Q: What surface of the target does this binder cover?

A: A long, mostly helical face of the DUF5082 domain-containing protein from Schleiferilactobacillus perolens, where aliphatic and aromatic side chains lie among charged ones. The binder, a 77-residue minibinder, lays two helices along it.

Q: Here is the target sequence: MGLLEGVEAAAKDLAKRMQDVSDENAAIDRRNAIRAEKIARLEAALSQINELFGEWNAVKISSLDHASPNVWAGDHYQQDYLQALHNTEDHQQTTTQDISAVQYDIQDAIVTLQSQNETHVLLPF

And here is the starting binder: MKEEKEDLKELKIMVKKLGDIDEKFLKLLKKVVRDFRGGNNSDEEDEDDDDDDDDKDLVDILEALAEKLEKRKKRRR

Here is the predicted structure of the unmutated complex.
């Protein structure tokens, strides 16, 4: 029970505490790296979706909508054409709404992941 | 008013463009989902999720959109 034995025990305890902090900060770094990779993949996906969405929106179905019901309503060929046009506009509109919702969800997920980033633990003293 | 077959031809071109872009969206969404699931780890899924209301898992949202696009494409038959 000498003084040197007490100092050795305290030194070993400090070394253990320093190792525990180092281990925790290594775990924090791994979690942050996983989040950063998810964010990068989401940003890449969002960029590709936005590019395709621009191509999608460039198709202007409405340019074919002449909307002259009195002249065209009595022709079977014209009724089939107008029905196909209407169905195509509905398809484009519905898909546009679905893609817009996913774009918003991706942006929200990125912000959420950014808010979860962790900072290192400091020594308790 | 006078060139109805020209309007029909142009509509067919636009429908084909939308279909081509649909395919690109579908491929992109499937690739993103595969990348998020790690590609090689195929086992933690739960094959019998009864009720699904997955809700904020982004992977599930992307997968649901891909399924909607795929169903819409099949209904053109």

What kind of evidence is there for each variant?

A: All structures and changes in binding are computed predictions, not measurements. Each variant is made from the template, the best design so far, and compared with it.

Q: What do the binder edits L65H + R75E do?

A: Predicted affinity rises, and both enter the template. On the binder's second helix, L65 lies against target D98, I99 and V102. Histidine keeps V102, adds A101 and hydrogen-bonds to target D105, so a polar ring may suit this partly acidic patch. Binder position 75 has no stable contact before or after, though neither edit is tested alone.

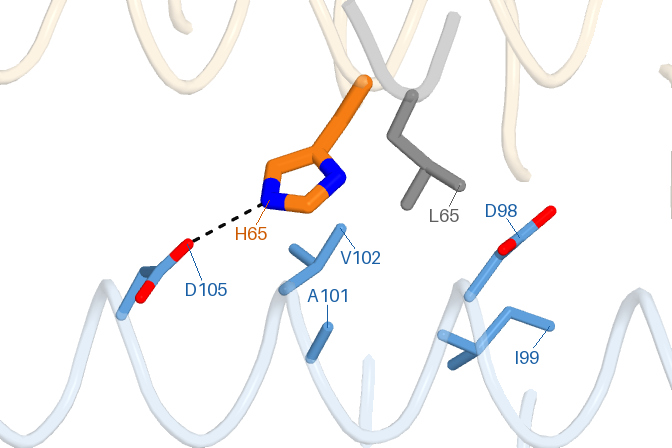
L65H beside target D98, V102 and D105, with the old side chain gray, the new one orange and target residues blue. Each close-up shows one of several predicted models, with close polar atoms joined by dashes; the text goes by what most predictions agree on, which may be fewer bonds.

Q: And V15I + D22L, on the first helix?

A: This variant scores above the template and replaces it. Isoleucine keeps valine's contact with target T88. Leucine, like the aspartate before it, only grazes target W56 and T95. Removing a charge beside the tryptophan may help, as may the extra nonpolar bulk at binder position 15.

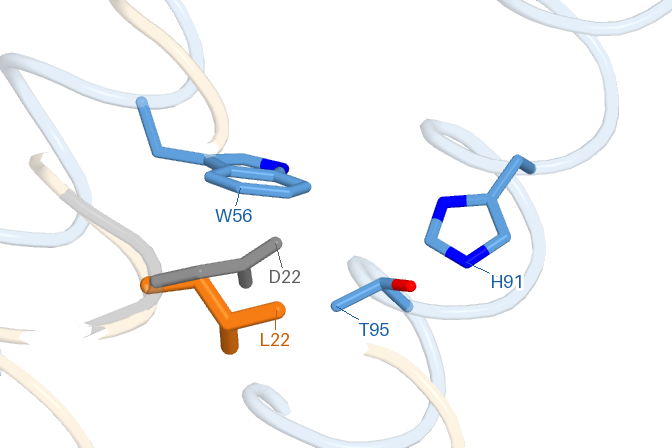
D22L near target W56, H91 and T95.

Q: How does M14I + L18W fare?

A: It is predicted to be neutral, so the template stays. Tryptophan keeps leucine's contacts with target W56, V59, I61 and Q92 and adds T88. Isoleucine retains target I61 and L64 but loses methionine's reach to V59. The gain and loss may offset each other.

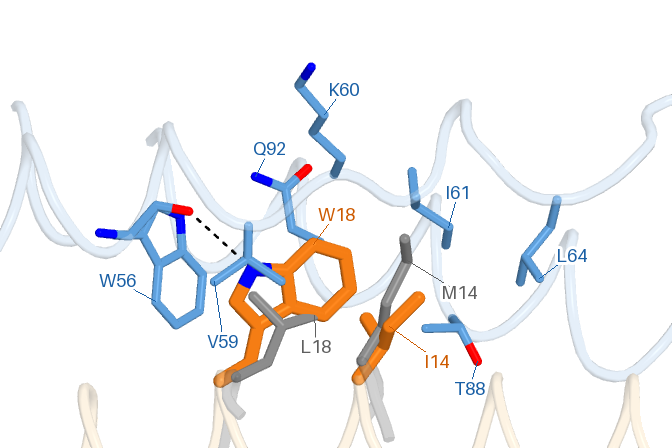
M14I + L18W among target W56, V59, I61, L64 and T88.

Q: What about E4P + D7I + D55G + K68Y?

A: By the model it is less likely to bind, and it is dropped. Binder P4 and I7 reach target W72, and Y68 keeps lysine's contact with target D98. However, position 4 leaves target Y77, and glycine removes the salt bridge to target K38. Proline and glycine can also destabilize helices, so several causes are plausible.

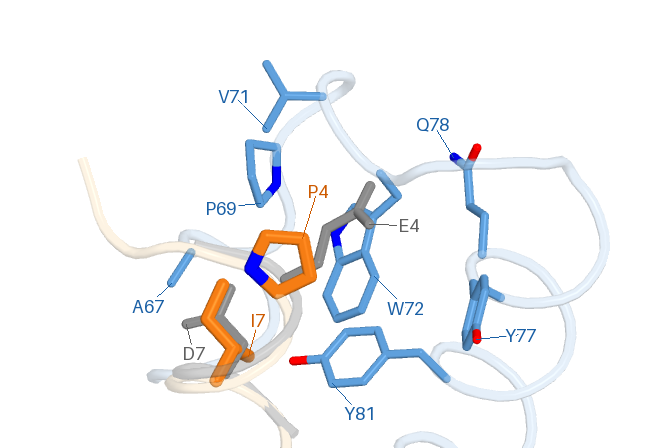
E4P + D7I near target W72, Y77 and Y81.

Q: What happens with E4L + D52K?

A: Predicted affinity holds level, and neither edit is kept. Leucine removes a negative charge near target D75 and touches Y81 as well as Y77, a seemingly better match that brings no clear benefit. Binder position 52 has no lasting target contact either way.

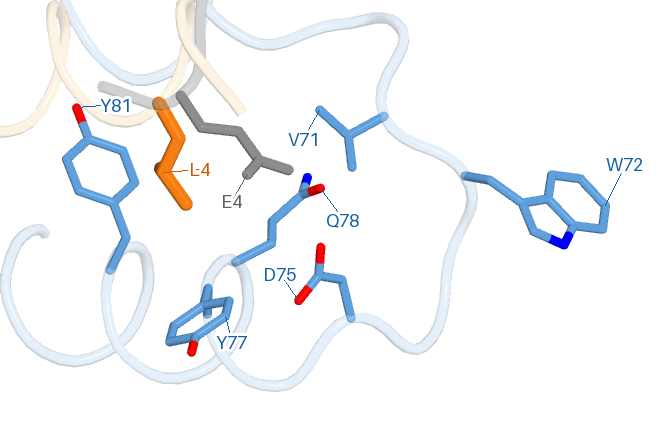
E4L beside target D75, Y77 and Y81.

Q: And two tyrosines, F36Y + L58Y?

A: The pair is predicted to be deleterious and is set aside. Binder Y36 hydrogen-bonds to the backbone of target K38 but loses phenylalanine's contact with R41. Binder Y58 hydrogen-bonds to target T112 but gives up L42. The new bonds may not repay the altered packing and the cost of taking hydroxyls out of water.

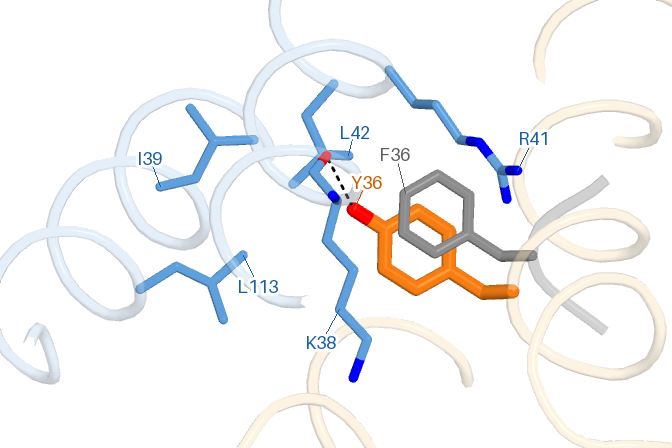
F36Y beside target K38, R41 and L42.

Q: How does D7S + F25I + D54F + R76L compare?

A: It is predicted to be beneficial, and all four edits carry forward. At binder position 54, phenylalanine trades aspartate's hydrogen bond to target Q116 for packing against A109, T112 and L113, plausibly extending the hydrophobic interface. The smaller binder I25 keeps target L52 and I99 but loses I49 and F53. Binder S7 and L76 still meet target Y81 and H91, respectively, and binder D35 gains a salt bridge to target R41. The credit belongs to the set.

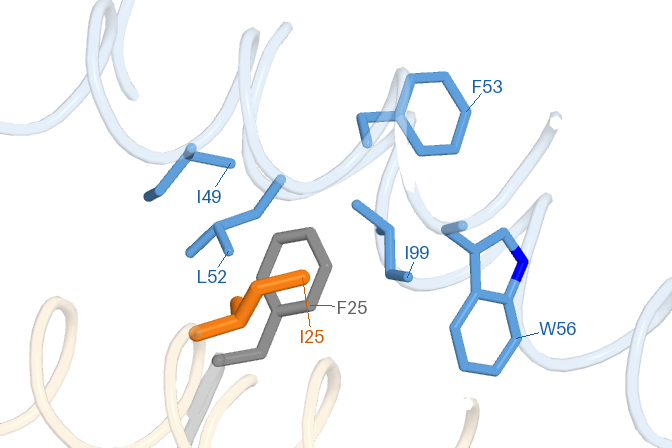
F25I among target I49, L52, F53 and I99.

Q: What does L8Y + L18F do?

A: It scores about level with the template, which stands. Tyrosine touches target Y81 just as leucine does. Phenylalanine adds target I61 and T88, while binder L11 loses target I61, so a ring here may simply redistribute packing.

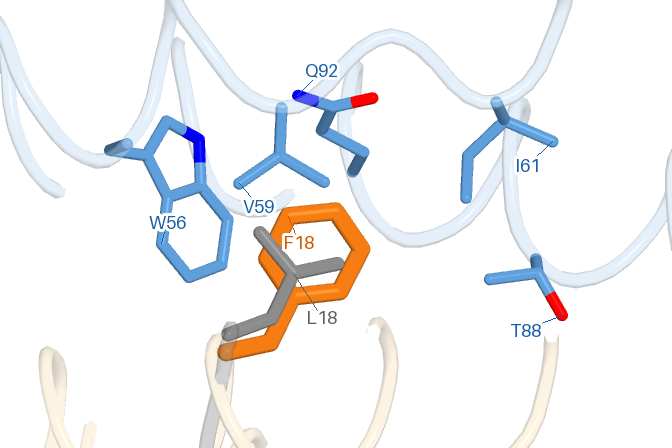
L18F among target W56, V59, I61, T88 and Q92.

Q: And L28P + K68R?

A: These are predicted to be harmless, but are not adopted. Proline keeps leucine's contacts with target Q48 and I49 and adds A45, while arginine preserves a positive charge against target D98. Proline usually strains a helix, and the contacts do not clearly explain its tolerance here.

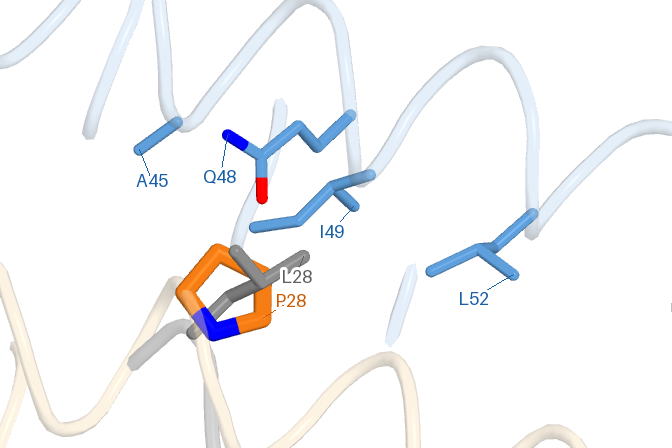
L28P beside target A45, Q48 and I49.

Q: What about E3K + L28I?

A: Predicted affinity is essentially unchanged, and the template stays. Isoleucine also adds target A45 to Q48 and I49, a conservative swap of one nonpolar side chain for another. The charge reversal at binder position 3 finds no steady partner.

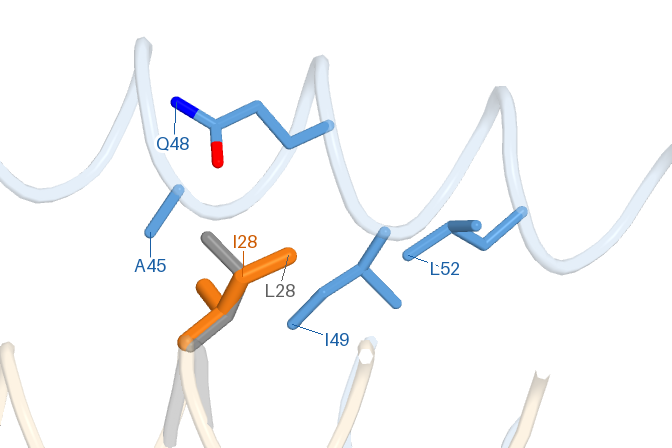
L28I near target A45, Q48 and I49.

Q: And E3K + E4L?

A: The model finds it about as likely to bind, so it is not kept. Lysine just brushes target W72, while leucine spreads from glutamate's partner, target Y77, to W72 and Y81. Again, more contact with this aromatic cluster brings no evident gain.

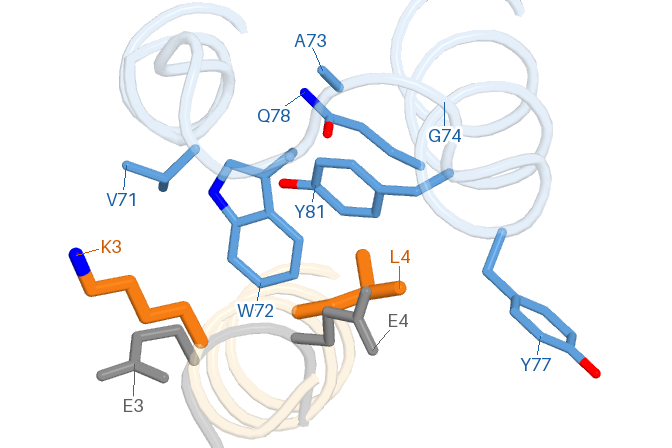
E3K + E4L near target W72, Y77 and Y81.

Q: How does L29W + E75Q turn out?

A: Predicted affinity falls, and both edits are discarded. Tryptophan keeps leucine's contact with target V102 and reaches I49, but binder D35 loses its salt bridge to target R41. Glutamine has only a faint contact with target H91, where glutamate rests against it. The bulky ring may shift the first helix, though its effect is not isolated.

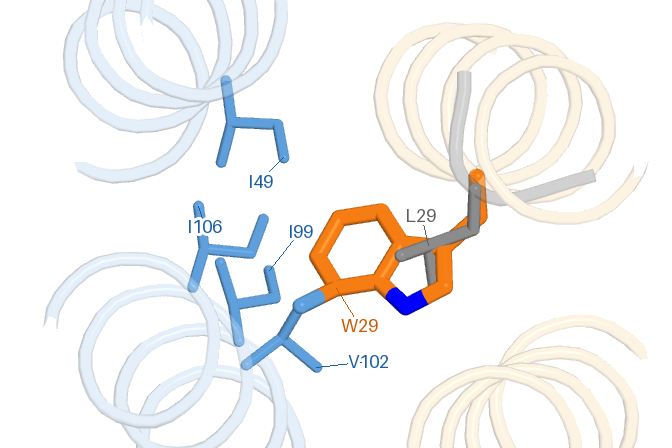
L29W among target I49, I99, V102 and I106.

Q: What comes of M1S + E4S + M14D + L28I?

A: The set is predicted to be neutral and is left behind. Aspartate keeps target V59 and I61 but loses methionine's contacts with K60 and L64. Binder S4 moves from target Y77 to W72, binder I28 adds target A45, and the first residue remains marginal. A charge beside nonpolar residues might be expected to cost something, and the contacts leave the tolerance unexplained.

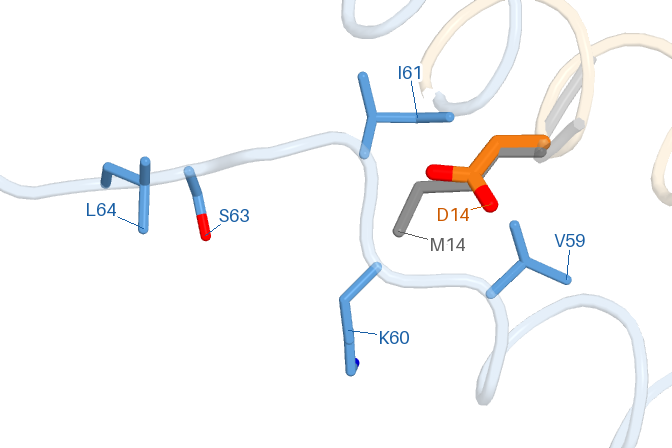
M14D beside target V59, K60, I61 and L64.

Q: And L18Q + K24R + F54I + L58G?

A: It scores about the same, leaving the template in place. Glutamine retains only target W56, isoleucine only target T112, and glycine loses target L42 and A109. Arginine adds a salt bridge to target E55 while staying against L52. That bridge may compensate, or the lost packing may matter less than it appears to.

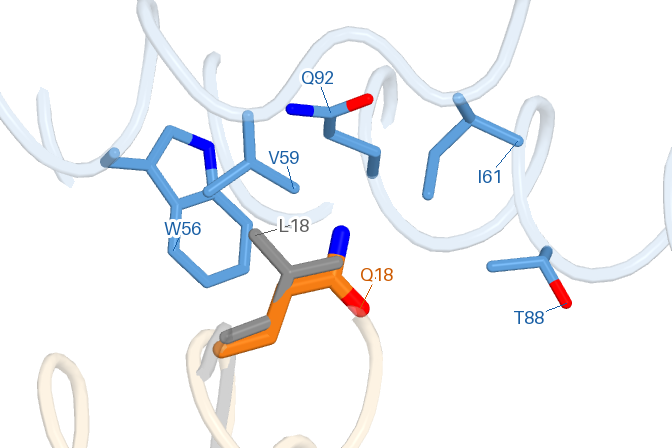
L18Q near target W56, V59 and Q92.

Q: What does M1K + I21H do?

A: Predicted affinity hardly moves, and neither edit carries forward. Histidine keeps target E55 and W56, exchanging isoleucine's contact with L52 for a hydrogen bond to E55, perhaps an even trade. Lysine at the binder's tip makes no stable contact, where methionine only skims target A73.

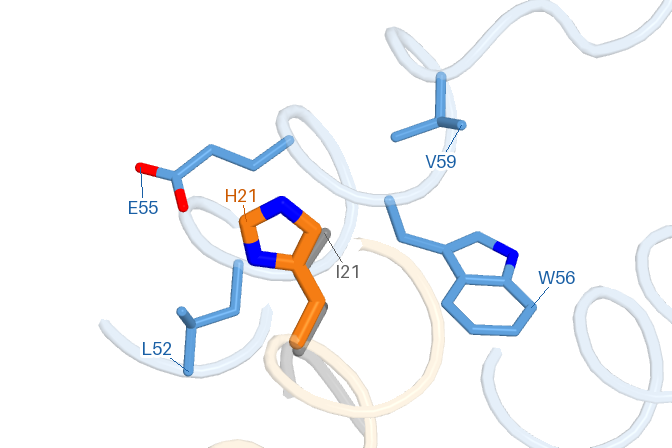
I21H beside target L52, E55 and W56.

Q: What about L22I + L28D + L62F + R72Q?

A: It scores below the template and is rejected, and the binder sits differently on the target. Binder D28 leaves target Q48 and I49 for a salt bridge with R41, and binder I22 moves from target W56 and T95 to V102. Binder F62 leans more fully on target I106. Glutamine hydrogen-bonds to target T95 but lacks arginine's salt bridge to D98. Changed charge pairing may encourage the shift, but no single edit can be blamed.

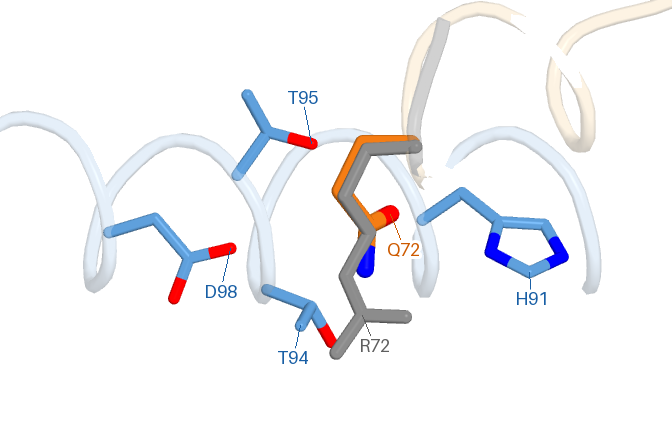
R72Q near target T94, T95 and D98.

Q: How does E4Q + K17Y do?

A: It is predicted to be neither helpful nor harmful, so the template holds. Glutamine adds a backbone hydrogen bond with target Y77, and tyrosine hydrogen-bonds to target E55 while keeping lysine's contact with V59. Such bonds may do little more than replace bonds to water.

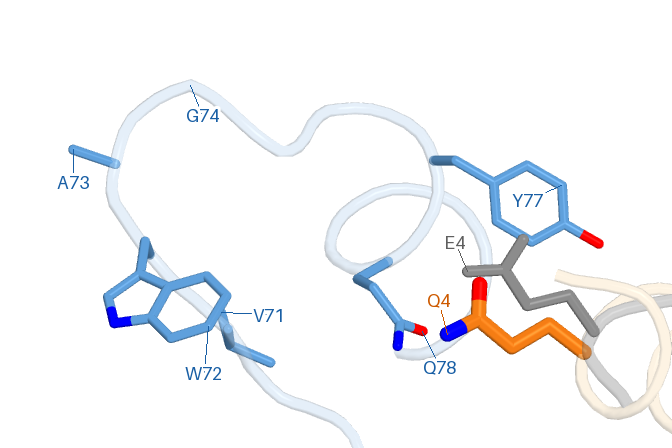
E4Q beside target W72, Y77 and Q78.

Q: And E4I + E75S?

A: By the model it is about as likely to bind, and it is not retained. Isoleucine touches target Q78 as well as Y77, while serine nearly loses glutamate's contact with target H91. That tolerance hints that tryptophan is the larger problem in L29W + E75Q.

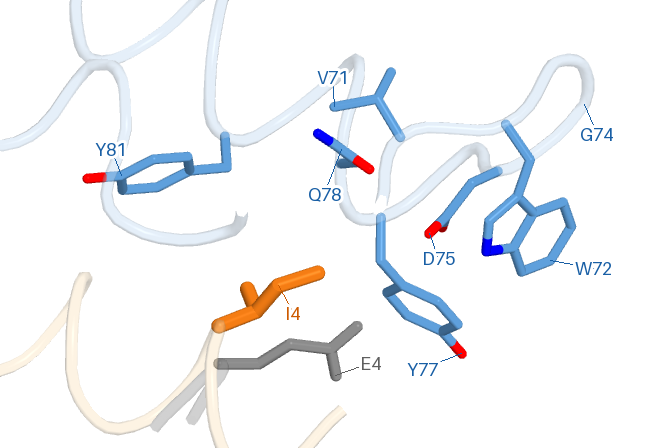
E4I near target Y77, Q78 and Y81.

Q: Which design is best overall?

A: The one carrying D7S + V15I + D22L + F25I + D54F + L65H + R75E + R76L. It scores far above the start, and its interface is predicted with confidence. Its sequence is: MKEEKESLKELKIMIKKLGDILEKILKLLKKVVRDFRGGNNSDEEDEDDDDDDFDKDLVDILEAHAEKLEKRKKELR

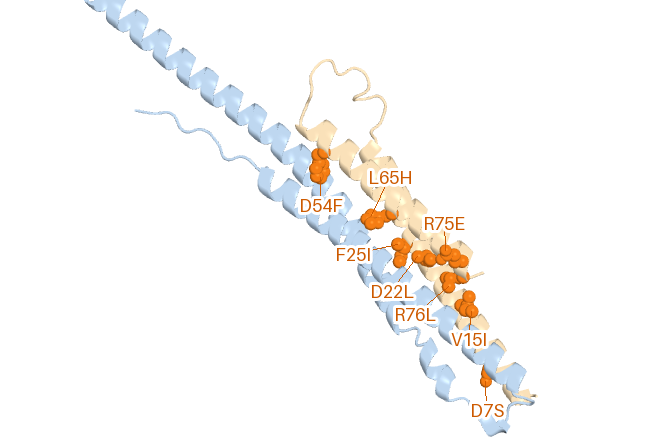
The final complex, with the target pale blue, the binder pale orange and side chains that differ from the start as orange spheres.

Q: What does this target want from a binder?

A: The predictions favor a stripe of medium-sized nonpolar side chains on the binder's first helix. Binder L11, M14, I15 and L18 cover the area around target V59, I61, L64 and T88, while binder I21, L22, I25, L28 and L29 continue past target W56, L52, I49, I99 and V102. Binder F36, F54 and L58 cover the end near target L42, A109 and L113.

They also favor polar partners for the target's charges: binder D35 with target R41, binder D55 with target K38, binder H65 with target D105, and binder R72 with target D98. Every gain comes from combined edits, so individual roles remain inferences, and binder positions 14, 18, 21, 54 and 58 accept smaller or more polar residues in some combinations.

Larger rings at binder position 18 and extra contacts at position 4 bring no predicted gain. The predictions disfavor the combinations that put tryptophan at 29, tyrosines at 36 and 58, proline at 4 with glycine at 55, or aspartate at 28 with glutamine at 72. All but the tyrosine pair lose an existing salt bridge, which suggests adding hydrophobic coverage only where those charge pairs survive.